The target was a NIPSNAP family protein from Chloroflexota, or possibly one domain of it: MIYEMRTYETMPGKLQKLNDRFEHVTLGYFDKYNIRTVGFWTEDVGTNNRLVYLLEFDNLAQRDEAWAKFRADEDRIKAFDESEKDGPLVAKIYNTILKPTSYSQLK

The starting binder was a 124-residue nanobody: EVQLVESGGGVVQPGRSLRLSCAASGFSIKYFSMHWVRQAPGKGLEWIGNIKLDGSTNYNPSLKSLVTISRDDSTNTLYLQMNSLRAEDTAIYYCARILTAHRDPLKPTPGNYWGKGTLVTVSS

Predicted starting complex, target first:
């Protein structure tokens, strides 16, 4: 398995709207395209505008195909555009592709 | 708040048909794979089938000829049509929003939601 850690830095005041979109829209499209989720976190100690989440893929080829299909889905694009009618939700995305260590519980 | 509420259960005679409904609120079912699951008395959970975002359906092979899943996006309602009911179809029937990309979709997982179920009793 490989893992993708993503940190979304939101626009001011938009963290709840981003969480709502994940819970009510985005997770459905992740499921549609086999983007498996490990967990979602906000920073209890840290910044007040970040969402951190961890994804699991079989390999880089599966990851690249899944994201390509997700990005190209016209119904998803329309739903995301509607969610951002009052401005963008996300200012910056930090992204890291991770390989498990031999002693990790997630492999 | 996400809620799923099943209805349409009750006592029916063998050989009859029954349609169950699941009213969803707090999200639009069109964005998710929606599922029906049942639990017979003293048994584990049995997956019945799903309907995907594109409207395509998958069924448990043992139930495929007996059930049909549909949805109405405008009323945000999921349906289970069951035909030729047998005593062994007596169960609590649940609708669920389940993320099936995971290897064990019936395991508790963040973002999964279940209704409280509706009892169907098939008895003469």
């Amino acid at each position: 398995m490989i893992y993708e850690m993503r940190t979304y830095e939101t626009m001011p005041g938009k963290l709840q709207k981003l969480n709502d979109r994940f819970e009510h829209v985005t997770l459905g499209y992740f499921d549609k395209y086999n983007i498996r989720t490990v967990g979602f976190w906000t920073e209890d100690v840290g910044t007040n505008n970040r969402l951190v989440y961890l994804l699991e893929f079989d390999n880089l080829a599966q990851r690249d195909e899944a994201w390509a299909k997700f990005r190209a889905d016209e119904d998803r694009i329309k739903a995301f555009d509607e969610s951002e009618k009052d401005g963008p939700l996300v200012a910056k995305i930090y992204n890291t592709i991770l390989k498990p260590t031999s002693y990790s519980q997630l492999k | 708040e996400v809620q799923l509420v099943e209805s349409g259960g009750g006592v029916v005679q063998p050989g009859r048909s029954l349609r169950l409904s699941c009213a969803a609120s707090g999200f639009s079912i069109k964005y998710f794979s929606m599922h029906w699951v049942r639990q017979a008395p003293g048994k584990g959970l049995e997956w019945i089938g799903n309907i995907k975002l594109d409207g395509s359906t998958n069924y448990n092979p043992s139930l495929k000829s007996l059930v049909t899943i549909s949805r109405d996006d405008s009323t945000n309602t999921l349906y289970l049509q069951m035909n030729s009911l047998r005593a062994e179809d007596t169960a609590i029937y649940y609708c669920a929003r389940i993320l099936t990309a995971h290897r064990d979709p019936l395991k508790p997982t963040p973002g999964n939601y279940w209704g409280k179920g509706t009892l169907v009793t098939v008895s003469s």

The site centred on a helical stretch of the target from E23 to K32, together with the loop and strand that follow it and nearby A79. The nanobody reached it with all three binding loops, CDR1, CDR2 and CDR3. Residues are numbered sequentially along each chain, not by an antibody scheme. Nobody measured binding here; every structure and outcome was computed.

The first mutant combined G26S in CDR1 with L99K in CDR3. G26 had only grazed the target's H24, while L99 rested against L27 and D31. Predicted affinity decreased sharply, and no reliable binding pose emerged. Putting a charge beside the greasy L27 may have been costly, though the two swaps were not separated.

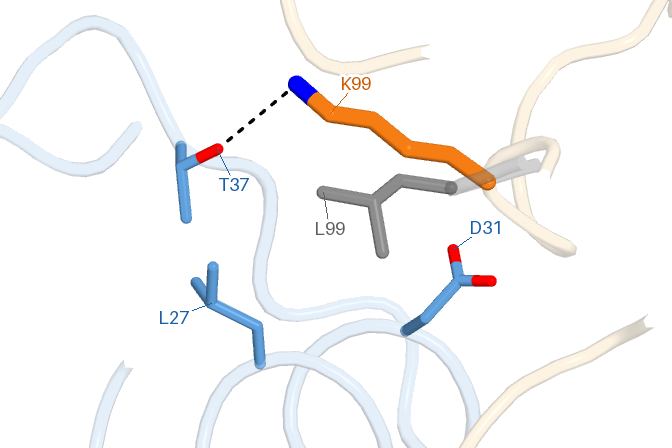
L99K, with the old side chain in gray, the new one in orange, and target residues L27, D31 and T37 in blue. Each close-up shows one of several predicted models, with close polar atoms joined by dashes; the text counts only contacts that most of the models share.

F32W and G111E came next. In CDR1, F32 had nestled among the target's H24, V25, L27 and G28, and G111 in CDR3 just brushed L27. This mutant was predicted to bind far worse and could not be placed with confidence. Tryptophan may have been too large for the space over G28, or glutamate unwelcome beside a leucine.

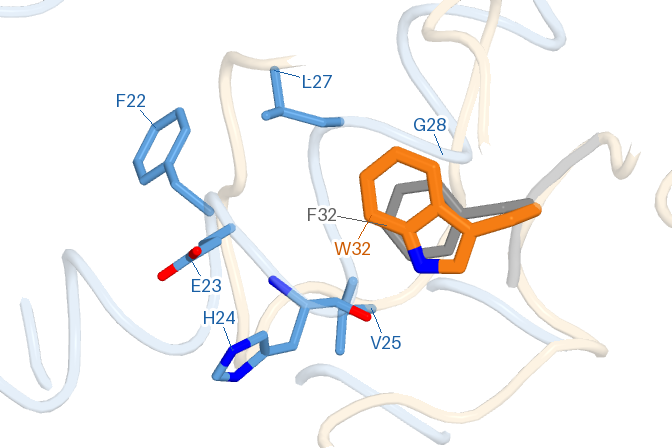
F32W laid onto the earlier design's pose, near target residues H24, V25, L27 and G28.

G111L on its own put a hydrophobic side chain on the glycine that skimmed the target's L27. Predicted affinity was essentially unchanged, and the parent sequence, the best design so far, stayed in place. The leucine did settle against L27, so an added contact need not bring an advantage.

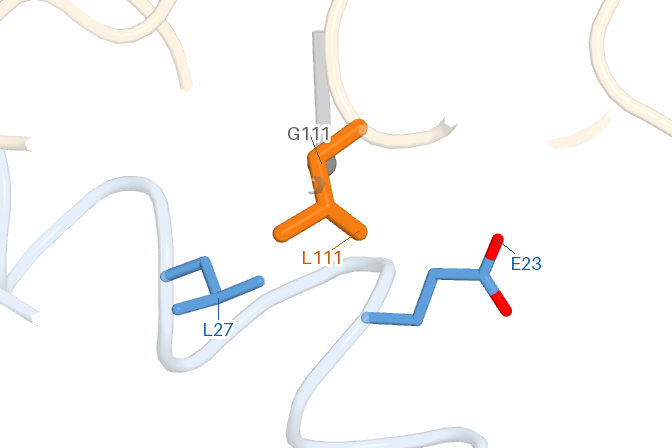
G111L beside target residues E23 and L27.

Y31F removed the hydroxyl from a CDR1 tyrosine lying against the target's V25, Y29 and A79, while I98V shortened a CDR3 residue in faint contact with D31. The result was a predicted loss. F31 kept the same partners, but V98 made no lasting contact, and the target's D31 lost its packing with L99 and a hydrogen bond from T100, while gaining packing from A101. That pattern hints at a shift in CDR3, although either swap could have been responsible.

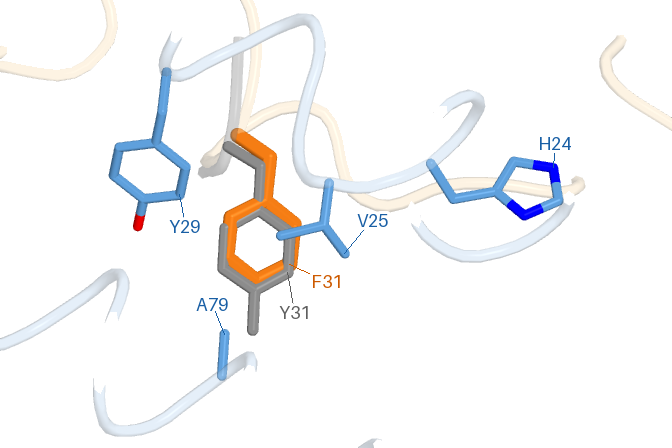
Y31F with target residues H24, V25, Y29 and A79.

Y113T replaced the tyrosine at the end of CDR3, which hydrogen-bonded to the target's E23. A large predicted loss followed. Threonine had no consistent contact with the target, probably because its hydroxyl sits too close to the backbone to reach the glutamate.

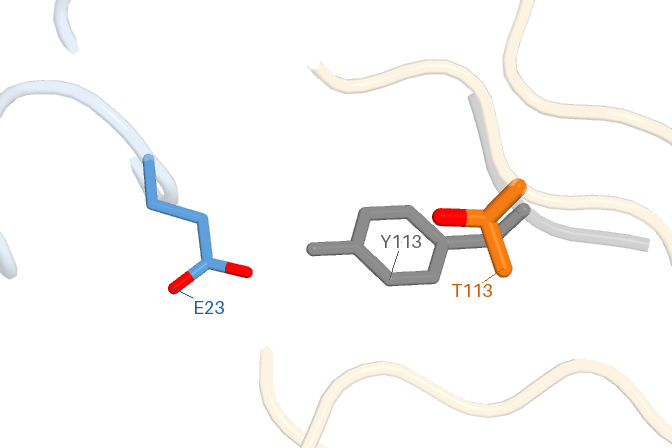
Y113T and target residue E23.

Another mutant paired L99W with H102Q in CDR3. L99 had leaned on the target's L27 and D31, and H102 both touched and hydrogen-bonded to T37. The pair was predicted to bind worse. Tryptophan extended its contacts to the target's F30 and T37, and Q102 made backbone hydrogen bonds to N34 and R36, but the binder's F27 came away from H24. Extra bulk at one end of the interface may have unseated the other.

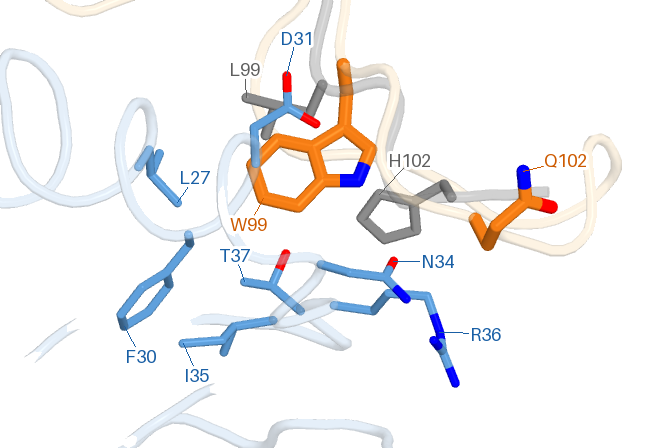
L99W and H102Q among target residues L27, F30, D31, N34, R36 and T37.

Y31K exchanged the ring that covered the target's V25, Y29 and A79 for a flexible, charged chain. Predicted affinity fell steeply, with no dependable pose. Because this swap came alone, it showed that position 31 mattered, most likely because that largely hydrophobic patch suits a broad aromatic face.

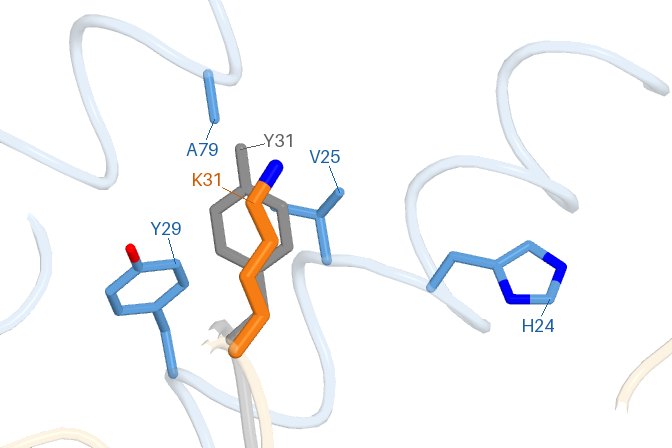
Y31K facing target residues V25, Y29 and A79.

Y31G removed the same side chain entirely, and was joined by R103L at a CDR3 position that scarcely reached the target's M1. This mutant was predicted to bind much worse, and its placement was uncertain. Losing the ring seems a sufficient explanation, though R103L may have contributed.

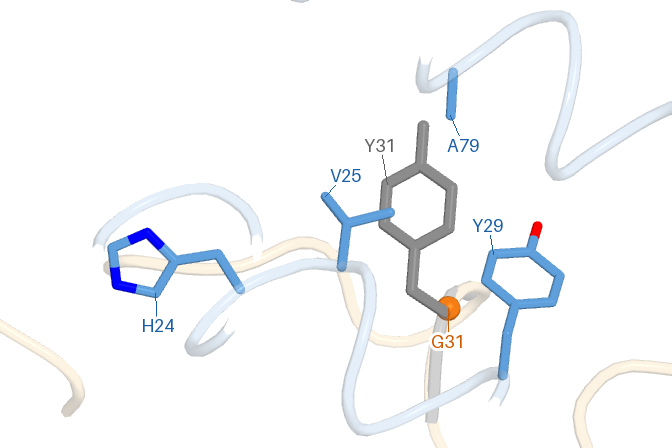
Y31G overlaid on the earlier design's pose, with target residues V25, Y29 and A79.

Y31A with L99W shrank the residue over the target's V25, Y29 and A79 and enlarged the one over L27 and D31. The predicted loss was large, and no convincing complex formed. A methyl group presumably could not cover the patch that tyrosine had, and the tryptophan offered no rescue.

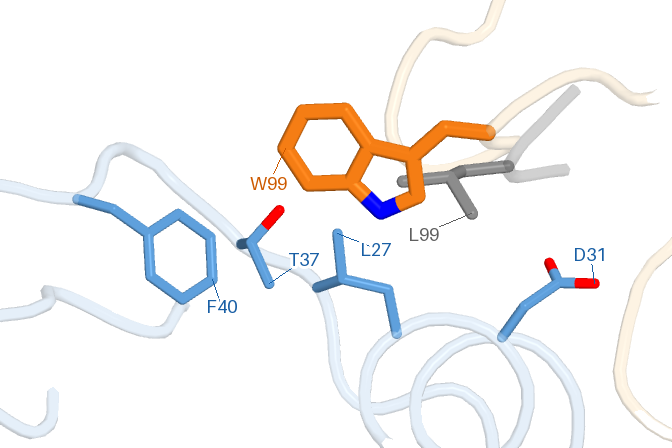
L99W near target residues L27, D31, T37 and F40.

L53Y changed the CDR2 leucine that lay against the target's Y29 and K32, while H102D changed the histidine bonded to T37. Predicted affinity decreased greatly. With no trustworthy pose, the cause remained open: tyrosine might have crowded the helix, or aspartate might have been repelled by acidic target residues such as D31 and E56.

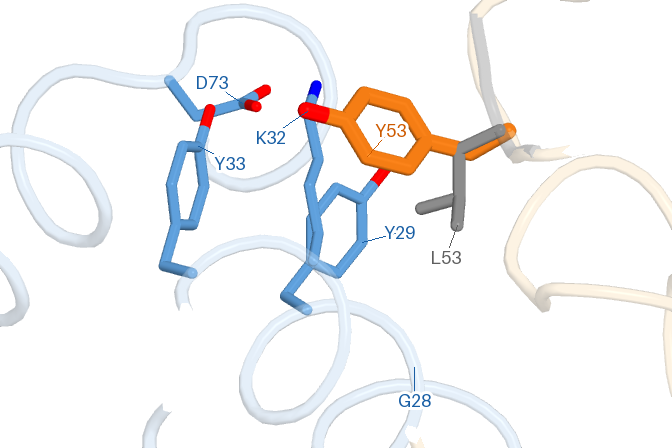
L53Y laid onto the earlier design's pose, beside target residues G28, Y29 and K32.

R97K and G111A were both in CDR3, where R97 hydrogen-bonded to the backbone of the target's E23 and G111 lightly touched L27. The mutant was predicted to bind far worse. Lysine kept only a glancing contact with E23, as did alanine with L27. The binder's F32 also lost contact with V25, although A101 gained a backbone hydrogen bond with T37. Arginine's longer reach and flat, hydrogen-donating tip were probably what went missing, since position 111 had already tolerated leucine.

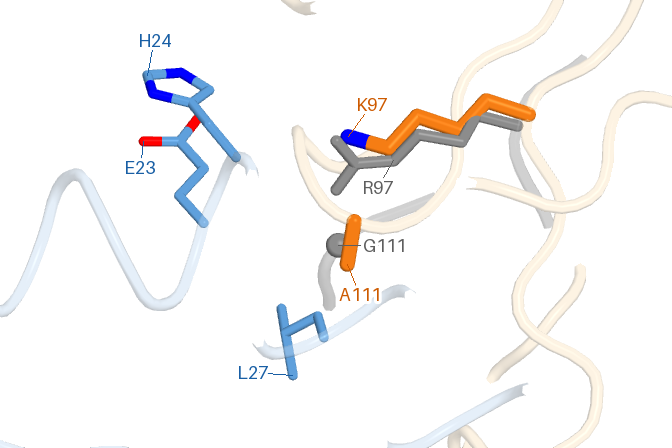
R97K and G111A with target residues E23, H24 and L27.

Y31R and L99D put charges at the positions facing the target's V25, Y29 and A79 on one side, and L27 and D31 on the other. They brought a heavy predicted loss and no credible pose. Both gave up hydrophobic surface, and the aspartate would probably have faced the like charge of D31.

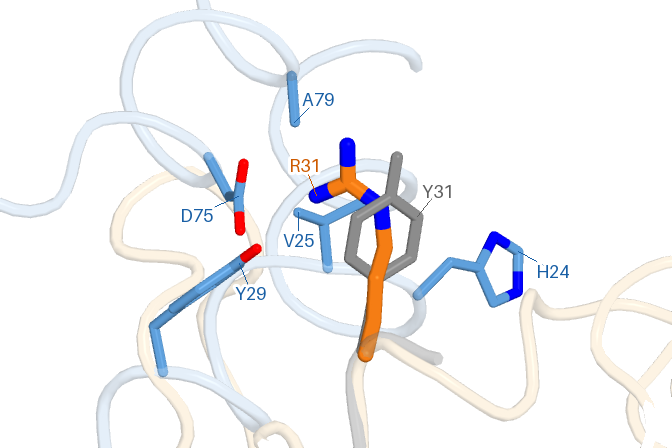
Y31R overlaid on the earlier design's pose, near target residues V25, Y29, D75 and A79.

K30S in CDR1 was paired with T100Y in CDR3. K30 had no regular partner on the target, whereas T100 hydrogen-bonded to D31 through both backbone and side chain. Predicted affinity increased, and this mutant became the parent sequence. Y100 kept the backbone bond, lay across the target's F30, D31, I35 and R36, and hydrogen-bonded to the backbone of I35. The binder's R103 also came to rest against R36, despite their shared positive charge. Tyrosine's ability to pack and hydrogen-bond at once is the likelier explanation, but K30S was never tested apart from it.

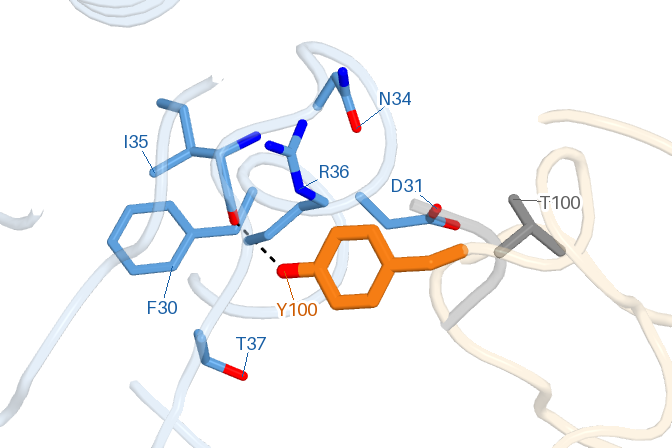
T100Y among target residues F30, D31, I35 and R36.

On that new parent sequence came G26S and L53Q. G26 had been at the fringe of the target's H24, and L53 sat against Y29 and K32. The mutant was predicted to bind better, and both swaps were carried forward. S26 made a backbone hydrogen bond to H24, while Q53 stayed against K32 and hydrogen-bonded to the backbone of G28. Glycine leaves a helix backbone exposed, which may suit glutamine's amide. Either swap could have supplied the gain, and the result pointed to L99K as the likelier problem in the first mutant.

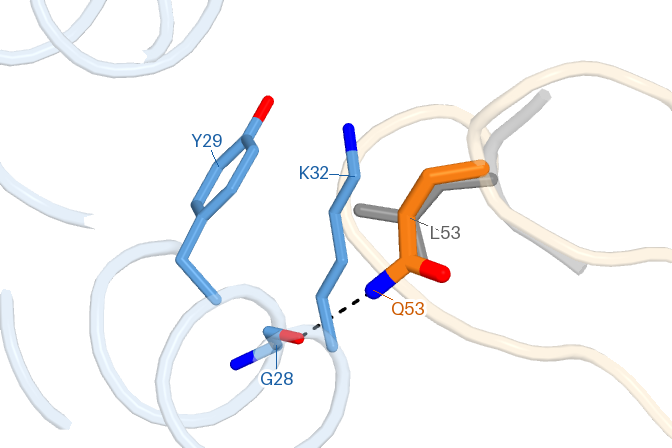
L53Q with target residues G28, Y29 and K32.

F27Y added a hydroxyl to the CDR1 ring that rested on the target's H24. Predicted binding stayed about level, so the swap was not kept. Tyrosine met H24 as phenylalanine had, suggesting that the ring made the contact and the hydroxyl added little.

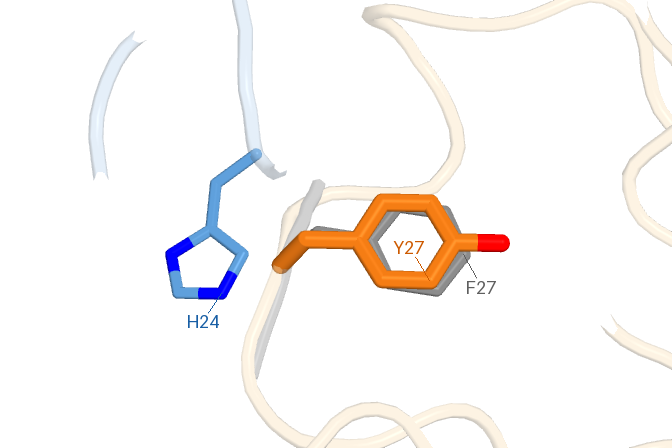
F27Y next to target residue H24.

P105G replaced a CDR3 proline that had no sustained contact with the target. It gave a predicted gain and joined the parent sequence. Glycine made no sustained contact either, so the contacts did not explain the result. A freer backbone may have let the loop settle more comfortably.

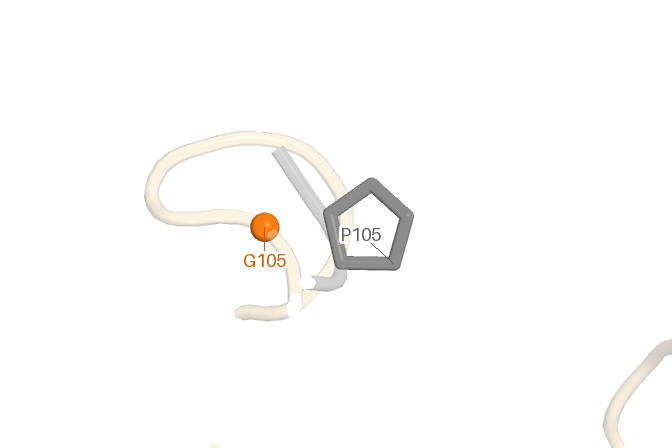
P105G, with no target residue close enough to be drawn.

R103G removed an arginine that, in this parent sequence, lay against the target's R36 and formed a salt bridge with E56. Predicted affinity decreased, and the arginine stayed. Glycine kept neither contact, which suggests that the packing and salt bridge had outweighed any repulsion between the two arginines.

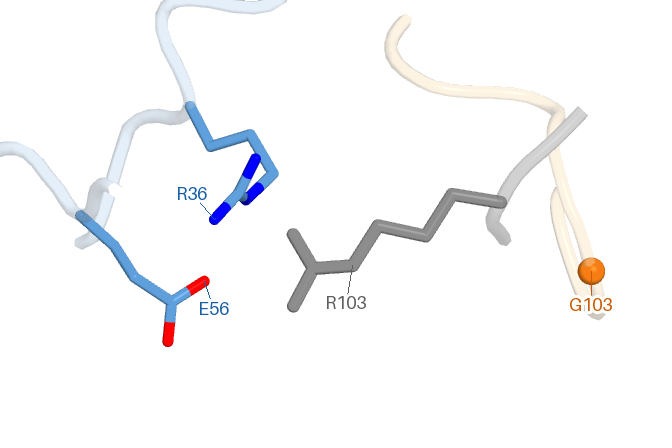
R103G with target residues R36 and E56.

Y100P and H102A were made together. Y100 had spanned the target's F30, D31, I35 and R36, while H102 no longer had a stable partner. The mutant was predicted to bind much worse and was dropped. Proline still touched F30 and D31, both new residues made backbone hydrogen bonds with T37, and A102 met E56. However, position 100 lost its hydrogen bonds to D31 and I35, and the binder's F27 and L99 slipped off H24 and D31, respectively. Proline lacks both a backbone NH and tyrosine's reach, so it plausibly forced the loop to rearrange, though H102A may have shared the blame.

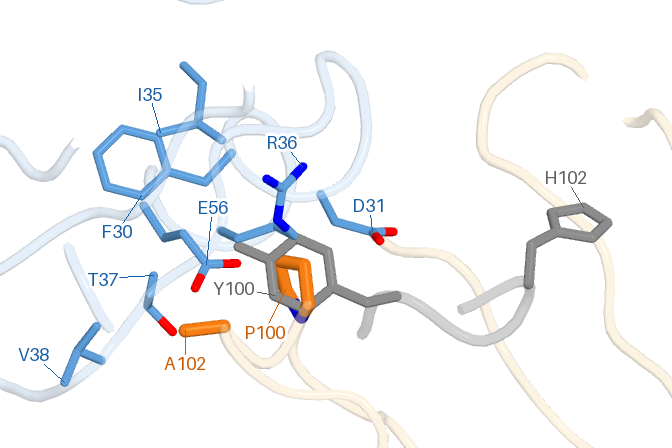
Y100P and H102A among target residues F30, D31, I35, R36, T37 and E56.

The best design overall carried G26S, K30S, L53Q, T100Y and P105G. It had a confidently modelled interface and was predicted to bind far better than the starting nanobody.

Its sequence was: EVQLVESGGGVVQPGRSLRLSCAASSFSISYFSMHWVRQAPGKGLEWIGNIKQDGSTNYNPSLKSLVTISRDDSTNTLYLQMNSLRAEDTAIYYCARILYAHRDGLKPTPGNYWGKGTLVTVSS

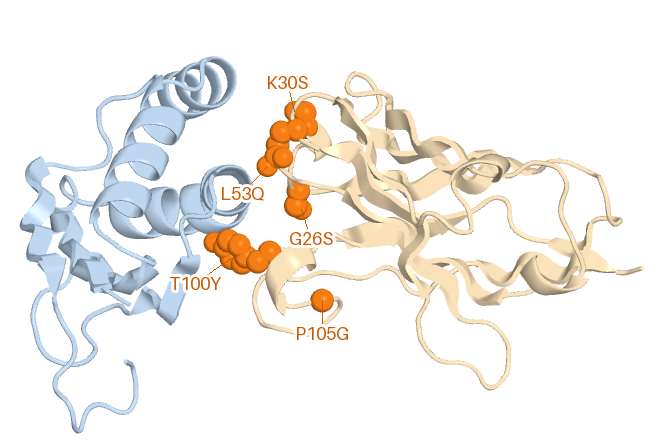
The whole final complex, with the target in pale blue, the binder in pale orange and the side chains that differ from the start as orange spheres.

For this target, the predictions favored a binder that covered the helix with aromatic and hydrophobic side chains: Y31 over the target's V25, Y29 and A79, F32 over H24, V25, L27 and G28, L99 beside L27, and either phenylalanine or tyrosine at position 27 against H24. Around that core, they favored polar groups with enough reach, namely R97 and Y113 for the target's E23, and R103 for E56. Tyrosine at 100 across the target's F30 to R36 segment, glutamine at 53 by the G28 backbone and serine at 26 by H24 were also preferred, though each arrived with a second swap. Away from the contacts, glycine was favored over proline at 105.

The predictions argued against giving up the ring at binder position 31, shortening Y113 or stripping the side chain from R103. Less directly, because the evidence came from paired swaps, they also disfavored a charge at 99, tryptophan at 32 or 99, lysine at 97 and proline at 100. Added contacts alone were a poor guide, as several mutants gained new ones, lost established ones along the helix and were predicted to bind worse.